# A helical minibinder against an actinomycete ferredoxin

An asparagine marks the binding site on this target, a ferredoxin from Actinomycetes, offering a polar amide among largely hydrophobic neighbors. An aspartate-rich stretch forms another part of the site. The binder is an 83-residue miniprotein that meets this surface with helices 1 and 3. Every structure and every effect on binding described here is computed, not measured.

Target sequence: MSKVSADRELCIQAGNCVMVASEVFDQDDDGIVVVLTEDVDGQPADHAREAVKLCPASALTLQG

Starting binder sequence: SLAMKAERRRRLSLLKKAHRRLQREAAKAAHHPKIQDVLDQLRKIGEDMAAVERSDDEDEMERILFTIGSRITTIYTLLKAMQ

Backbone model:
């Protein structure tokens, strides 16, 4: 339903996204965001939406 | 659990990397009149990370880790406003 994307060059390694949406986001060994699933609905979509709000560098996008 | 403790150690390691990055960014704005607000938050992150390393209380560790994320957000916002 909704589509998740992340700009890895904007990411400043804060990890807020993993804290609120660990089923959608992870961090690689350098702390840069990784999207685990691009298609989200229900509770995962709610968590991804919160992650978008909490990302200090606005590196995350949720469409839909 | 042991899996949760391992994940917290990994997150702490990653937060240490973010902390060093923000210290470097703050150095670029060292002459800005508001830089002390950034430096105060950076110091508090260092204190918070040490508290996580000494804590035996998993709920306390989670609260501190969340606070570090909030301080990172504050620092980034302050630094952006200085540009």
């Amino acid at each position: 339903m909704s589509k998740v994307s992340a700009d890895r060059e904007l990411c400043i390694q804060a990890g807020n996204c993993v804290m609120v949406a660990s089923e959608v986001f992870d961090q690689d060994d350098d702390g840069i965001v990784v999207v685990l699933t691009e298609d989200v609905d229900g509770q995962p979509a709610d968590h991804a939406r919160e992650a978008v709000k909490l990302c200090p560098a606005s590196a995350l996008t949720l469409q839909g | 659990s042991l899996a949760m403790k391992a994940e917290r150690r990994r997150r702490l390691s990653l937060l240490k990397k973010a902390h060093r990055r923000l210290q470097r960014e703050a150095a670029k704005a060292a002459h800005h009149p508001k830089i002390q607000d950034v430096l105060d938050q950076l110091r508090k992150i260092g204190e918070d990370m040490a508290a996580v390393e000494r804590s035996d209380d998993e709920d306390e560790m989670e609260r501190i880790l969340f606070t570090i994320g909030s301080r990172i957000t504050t620092i980034y916002t302050l630094l952006k406003a200085m540009q």

Target residues are labeled as such, and all others belong to the binder. Each variant is made from and compared with the baseline, the best design so far, and its substitutions are carried forward only where stated.

## Both helices at the interface

The first variant combines K to I at position 17, S to M at position 70 and T to N at position 73. On helix 1, K17 hydrogen-bonds to the backbone of target D29. On helix 3, S70 has no stable contact, while T73 hydrogen-bonds to target N16 and rests on target P56. The model predicts greatly improved binding, and this variant becomes the baseline.

I17 now lies against target D30 and M70 against target L54. N73 keeps the threonine's contacts and adds a hydrogen bond to the backbone of target L54, although L14 loses target G31. Added nonpolar packing may contribute, but no single substitution can be credited.

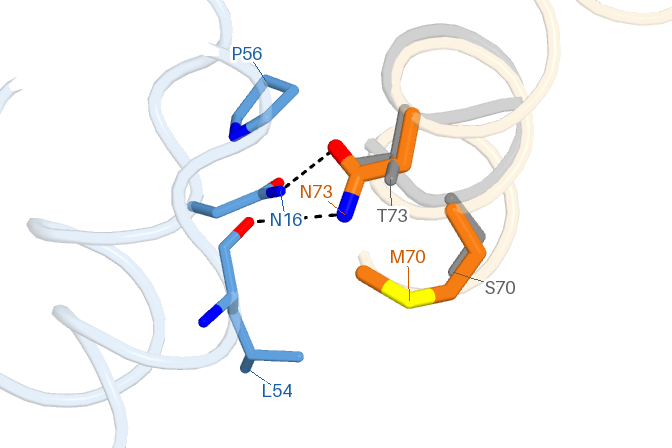
T to N at position 73 and S to M at position 70, with old side chains gray, new ones orange and target N16, L54 and P56 blue. Here and below, any dashes link polar atoms that lie close in one sampled model; the text follows the consensus of the predictions, so the two can differ.

## Helix 1 along the target loops

R to Y at position 21 replaces an arginine that touches target I12 and hydrogen-bonds to target Q13 and the backbone of target C11. Given this substitution, the model expects sharply diminished binding. No reliable pose emerges, but a rigid phenol probably cannot reproduce the hydrogen bonds of a flexible arginine.

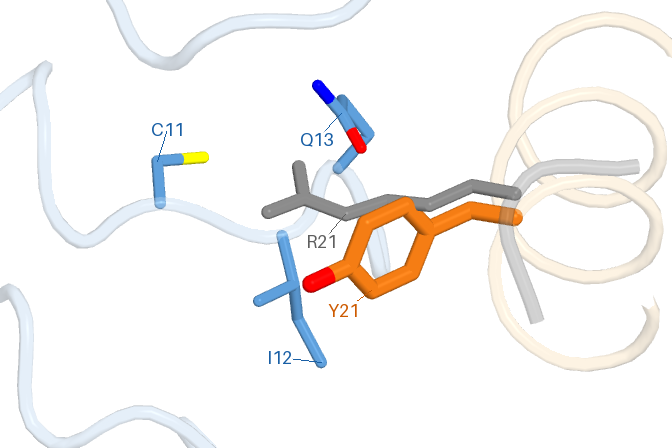
R to Y at position 21, beside target C11, I12 and Q13.

L to A at position 14 shortens a side chain that rests on target Q27. The change severely hurts predicted binding. The complex cannot be modeled with confidence, suggesting that leucine's bulk helps seat helix 1.

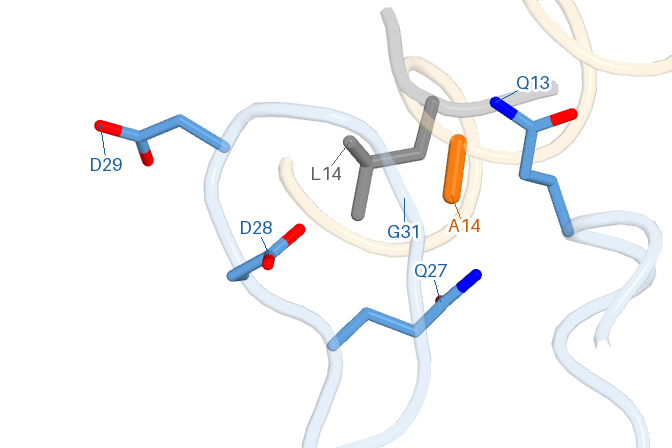
L to A at position 14, overlaid on the baseline pose near target Q27, D29 and G31.

The next variant has L to E at position 14, L to I at position 15 and R to K at position 21. In the baseline, L14 meets target Q27, L15 grazes target A14, and R21 engages target C11, I12 and Q13. Binding drops steeply, according to the model, and the pose is uncertain. Glutamate may be repelled by the target's aspartates, and lysine offers fewer hydrogen-bond donors than arginine.

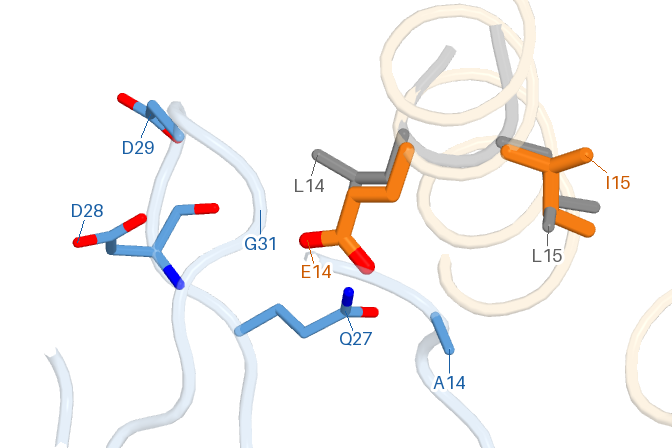
L to E at position 14 and L to I at position 15, overlaid on the baseline pose near target A14, Q27 and D29.

## Helix 3 near target N16 and M19

E to A at position 62 is paired with N to S at position 73. E62 has no lasting contact, whereas N73 touches target P56 and hydrogen-bonds to target N16 and the backbone of target L54. The computed verdict is beneficial, and both substitutions enter the baseline.

A62 also lacks a partner, and S73 keeps target N16 and P56 but gives up the backbone bond. On helix 1, R10 gains a salt bridge to target D29, and R11 gains one to target D26 along with packing against target V18. The pair may let the binder settle closer to the acidic stretch.

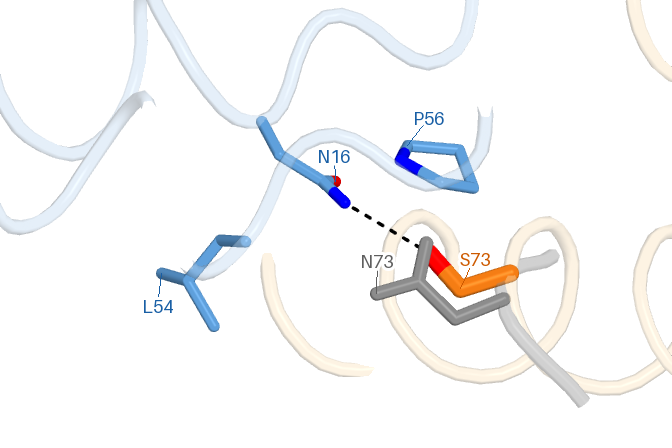
N to S at position 73, beside target N16, L54 and P56.

F to Y at position 66 and I to M at position 72 alter two hydrophobic contacts: F66 with target M19 and L54, and I72 with target A14. The predicted effect is strongly unfavorable. M72 retains target A14, but Y66 keeps only target M19, and the contacts just gained by R10 and R11 disappear. Either substitution could shift the binder enough to disturb helix 1.

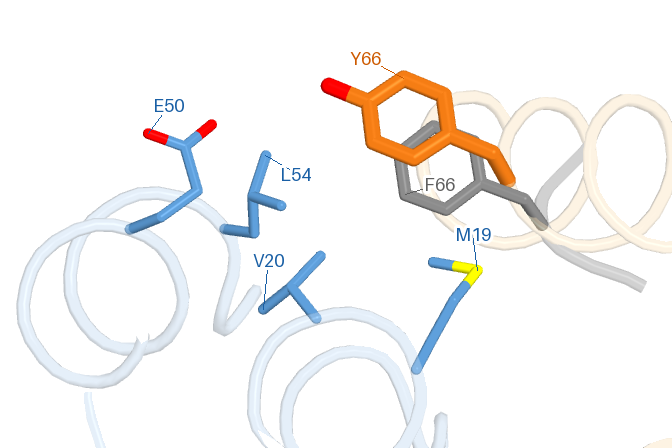
F to Y at position 66, beside target M19, V20, E50 and L54.

## The charged and hydrophobic contacts

R to F at position 11 accompanies L to F at position 65. R11 touches target V18, pairs with target D26 and hydrogen-bonds to target Q27, while L65 leans on target M19. The model reports badly impaired binding and yields no dependable pose. Phenylalanine cannot supply arginine's polar contacts, which may account for part of the loss.

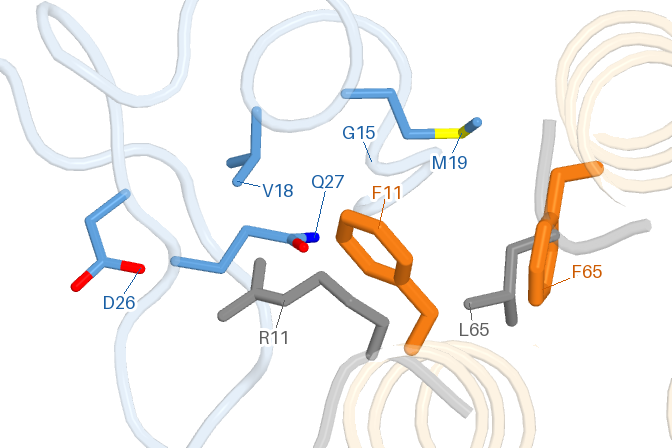
R to F at position 11 and L to F at position 65, beside target V18, M19, D26 and Q27.

Another variant carries E to F at position 7, M to D at position 70 and Y to V at position 76. E7 skims target V18, M70 meets target N16 and L54, and Y76 covers target I12, P56 and A57. Binding is expected to be much diminished. F7 and D70 make no stable contact, V76 reaches only target I12, and L14 and I17 lose target D29 and D30, respectively. Reduced hydrophobic coverage is a plausible cause.

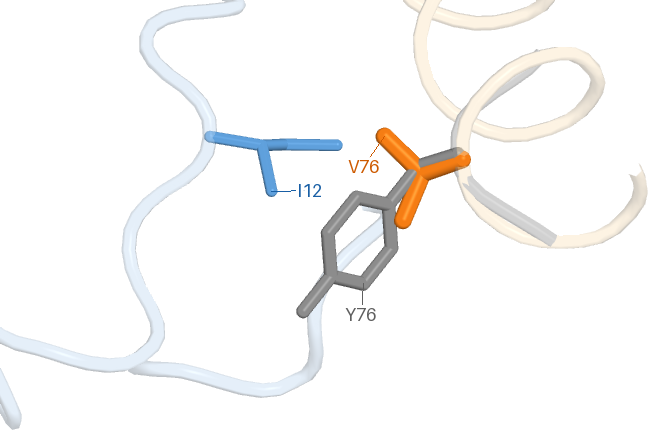
Y to V at position 76 beside target I12, with the baseline binder overlaid on the new pose.

D to E at position 40, on helix 2, joins S to N at position 73 and Y to F at position 76. D40 has no regular partner, S73 contacts target N16 and P56, and Y76 spans target I12, P56 and A57. The combination greatly hurts modeled binding. E40 remains unengaged, F76 keeps the tyrosine's partners and N73 regains its bond to the backbone of target L54, so local contacts do not explain the result. Elsewhere, R10 loses target D29 and M70 loses target N16.

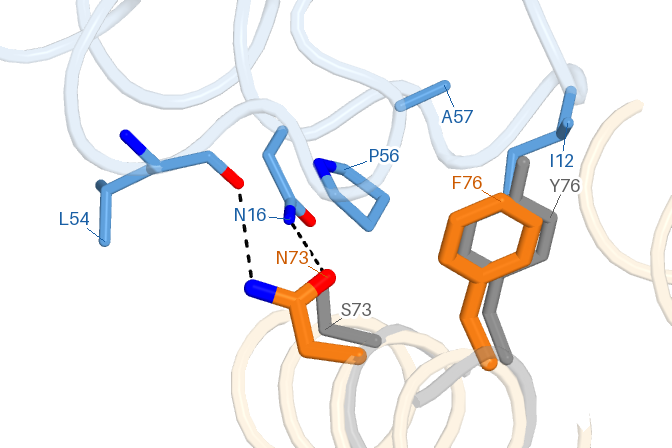
Y to F at position 76 and S to N at position 73, beside target I12, N16, L54 and P56.

R to T at position 10 comes with F to V at position 66. R10 forms salt bridges with target D26 and D29 and bonds to the backbone of target Q27, while F66 sits against target M19 and L54. Predicted binding falls sharply, with no trustworthy pose. Lost charge pairing and a smaller hydrophobic surface could both contribute.

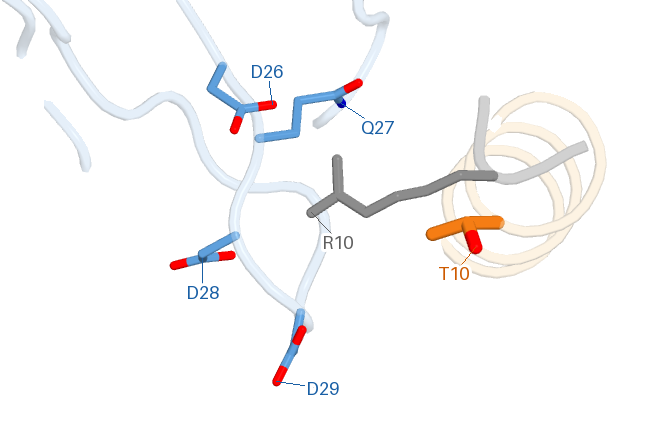
R to T at position 10, beside target D26, Q27, D28 and D29.

## Around target G15 and M19

G to N at position 69 adds a side chain where helix 3 only brushes target A14 and N16. The model judges it highly detrimental. N69 hydrogen-bonds to target N16 and packs against target N16 and M19, but R10 loses target D29 and L14 loses target D29 and G31. Glycine probably permits a close approach that a side chain obstructs, so a local gain costs contacts elsewhere.

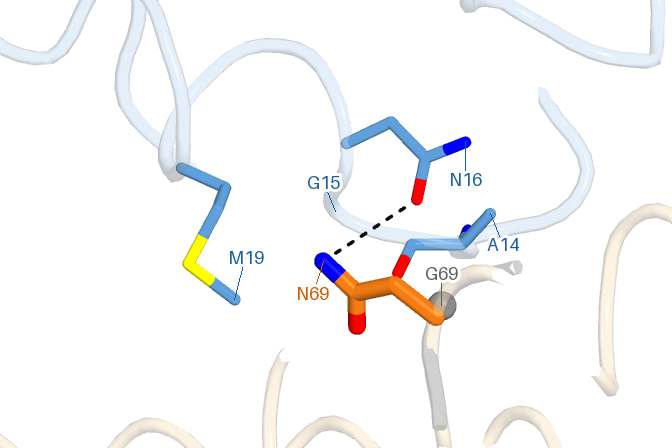
G to N at position 69, beside target A14, G15, N16 and M19.

F to R at position 66, G to Q at position 69 and Y to F at position 76 all fall on helix 3. F66 contacts target M19 and L54, G69 lies near target A14 and N16, and Y76 covers target I12, P56 and A57. The computed effect is unfavorable. R66 keeps only target M19, Q69 bonds to the backbone of target A14 and G15, and F76 retains its partners. M70 loses target N16 and L54, perhaps because the helix is displaced.

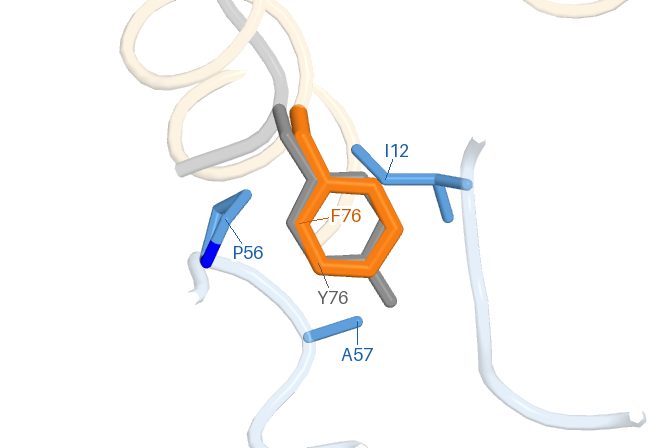
Y to F at position 76, beside target I12, P56 and A57.

R to F at position 11 and G to T at position 69 replace the arginine contacting target V18, D26 and Q27 and the glycine near target A14 and N16. The model predicts severely impaired binding. F11 lies against target G15, V18 and M19, and T69 hydrogen-bonds to target N16, while M70 loses its packing. The new contacts apparently cannot offset a missing salt bridge and possible crowding at position 69.

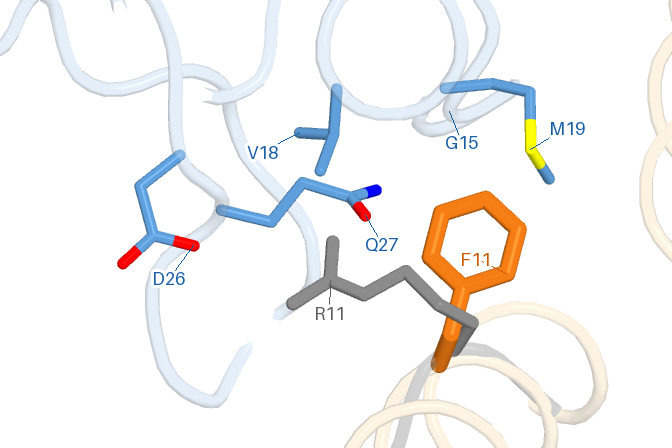
R to F at position 11, beside target G15, V18, M19 and D26.

R to N at position 11 and L to Y at position 65 replace that same arginine and the leucine resting on target M19. The expectation is far weaker binding, and the pose is unresolved. Asparagine, short and neutral, is probably a poor partner for target D26, though tyrosine may share responsibility.

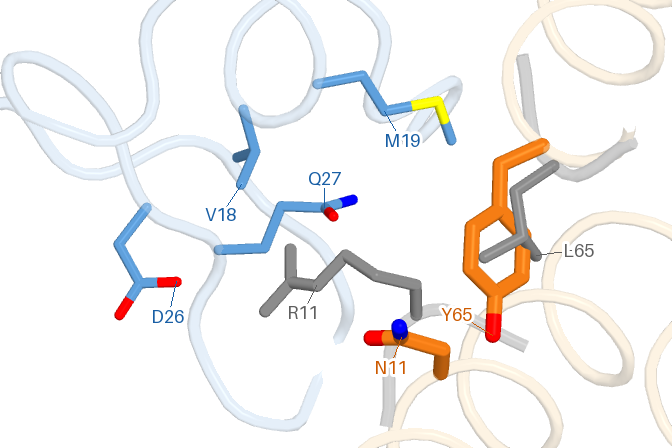
R to N at position 11 and L to Y at position 65, overlaid on the baseline pose near target V18, M19 and D26.

## The interface margins and outer surface

E to Q at position 7, I to V at position 17 and S to V at position 73 are tested together. E7 lightly touches target V18, I17 meets target D30, and S73 contacts target N16 and P56. Modeled binding drops markedly, without a reliable pose. Valine's inability to make serine's side-chain hydrogen bond is one possible factor.

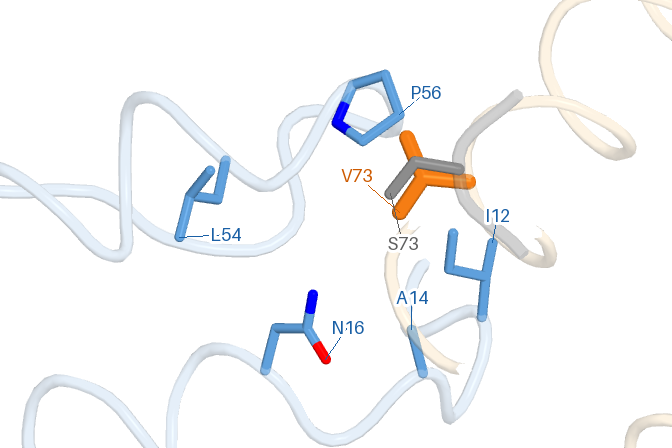
S to V at position 73, beside target N16, L54 and P56.

A to P at position 3 and Q to M at position 23, on helix 1, accompany K to G at position 34, in a loop. None of the original residues consistently touches the target. The change is roughly neutral for predicted binding and is not retained. The replacements are equally unengaged, which likely explains the tolerance.

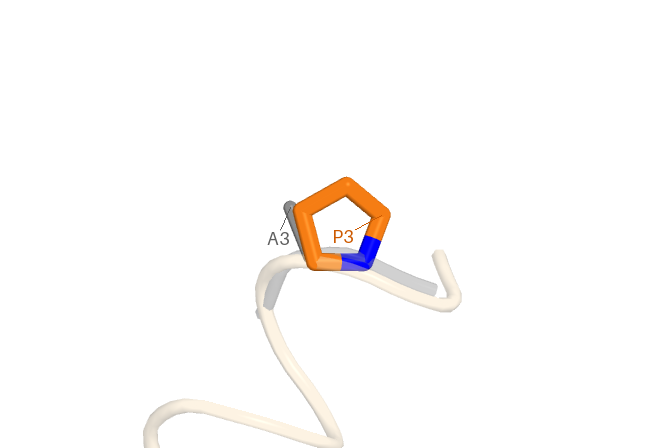
A to P at position 3, with no target residue near enough to draw.

## Beside target L54 and I12

M to F at position 70 exchanges the side chain lying against target N16 and L54. The computed verdict is strongly detrimental. F70 only grazes target N16, and R10 loses its salt bridge to target D29. A rigid ring seems to fit here less readily than flexible methionine.

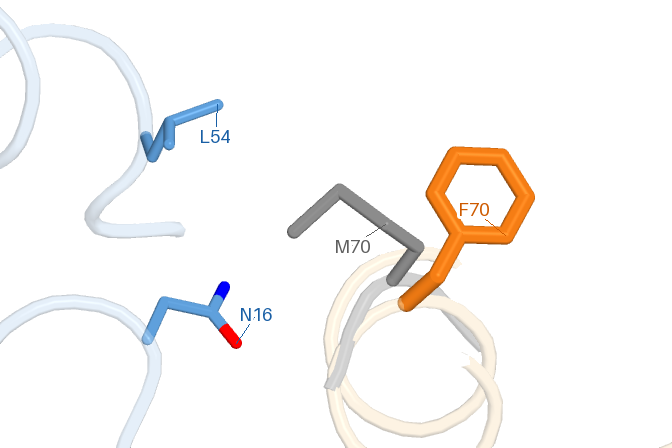
M to F at position 70, beside target N16 and L54.

L to W at position 22 enlarges a helix 1 residue that has no stable contact. The predicted effect is favorable, and this variant becomes the baseline. W22 packs against target I12 and hydrogen-bonds to its backbone, suggesting that the indole supplies both reach and a well-placed donor.

Other contacts adjust as well. R11 gains target M19, L15 gains target A14, and F66 forms a backbone hydrogen bond with target N16. R21 no longer packs against target I12, and M70 loosens from target N16 and L54.

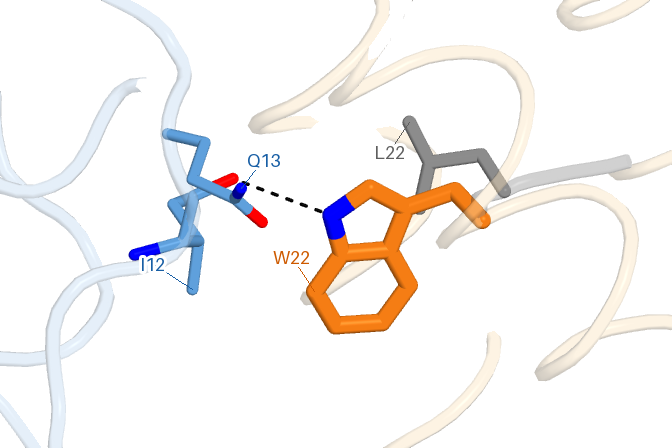
L to W at position 22, beside target I12 and Q13.

W to I at position 22 and M to W at position 70 replace the tryptophan on target I12 and the methionine now skimming target N16 and L54. The model reports greatly impaired binding. W70 reaches target L54, but I22 has no lasting partner, and R10, F66 and I72 lose interactions with target D29, N16 and A14, respectively. Removing the indole at position 22 and adding bulk at position 70 may both be costly.

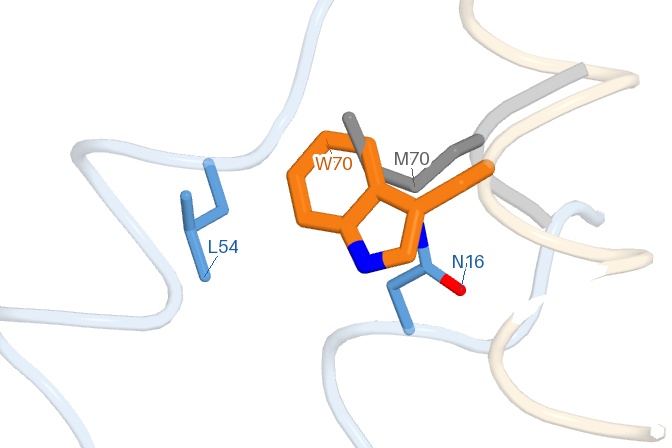
M to W at position 70, beside target N16 and L54.

## The whole interface

The best design overall is the variant that introduces W22, and its predicted binding is far better than that of the start. It carries K to I at position 17, L to W at position 22, E to A at position 62, S to M at position 70 and T to S at position 73.

Final binder sequence: SLAMKAERRRRLSLLKIAHRRWQREAAKAAHHPKIQDVLDQLRKIGEDMAAVERSDDEDEMARILFTIGMRISTIYTLLKAMQ

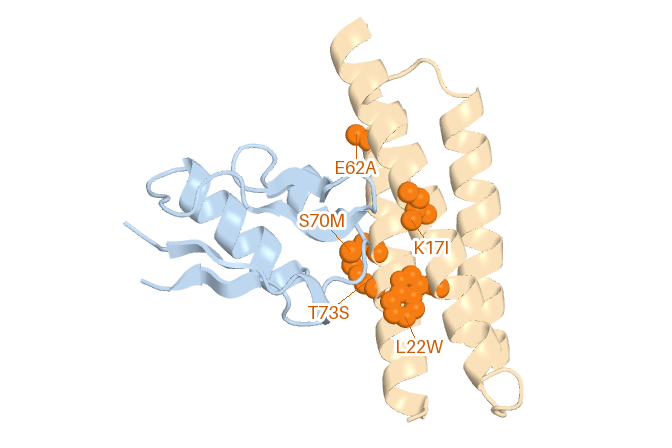
The final complex, with the target pale blue, the binder pale orange and side chains that differ from the start as orange spheres.

On helix 1, the predictions favor arginines at positions 10 and 11 facing the target's aspartates, with aliphatic packing from L14 and I17 along target Q27 to G31. They also favor R21 and W22, whose long side chains donate hydrogen bonds to the backbone of target C11 and I12. On helix 3, they favor phenylalanine at position 66 against target N16 and L54, glycine at 69, flexible methionine at 70, a small polar serine at 73, and I72 and Y76 over the nonpolar patch around target I12.

Single substitutions support the preferences at positions 14, 21, 22, 69 and 70, while the others rest on combined variants and modeled contacts. The predictions argue against replacing the interface arginines, trimming L14, adding a side chain at position 69 or placing an aromatic ring at position 70. They favor added contacts that leave both helices seated on the target.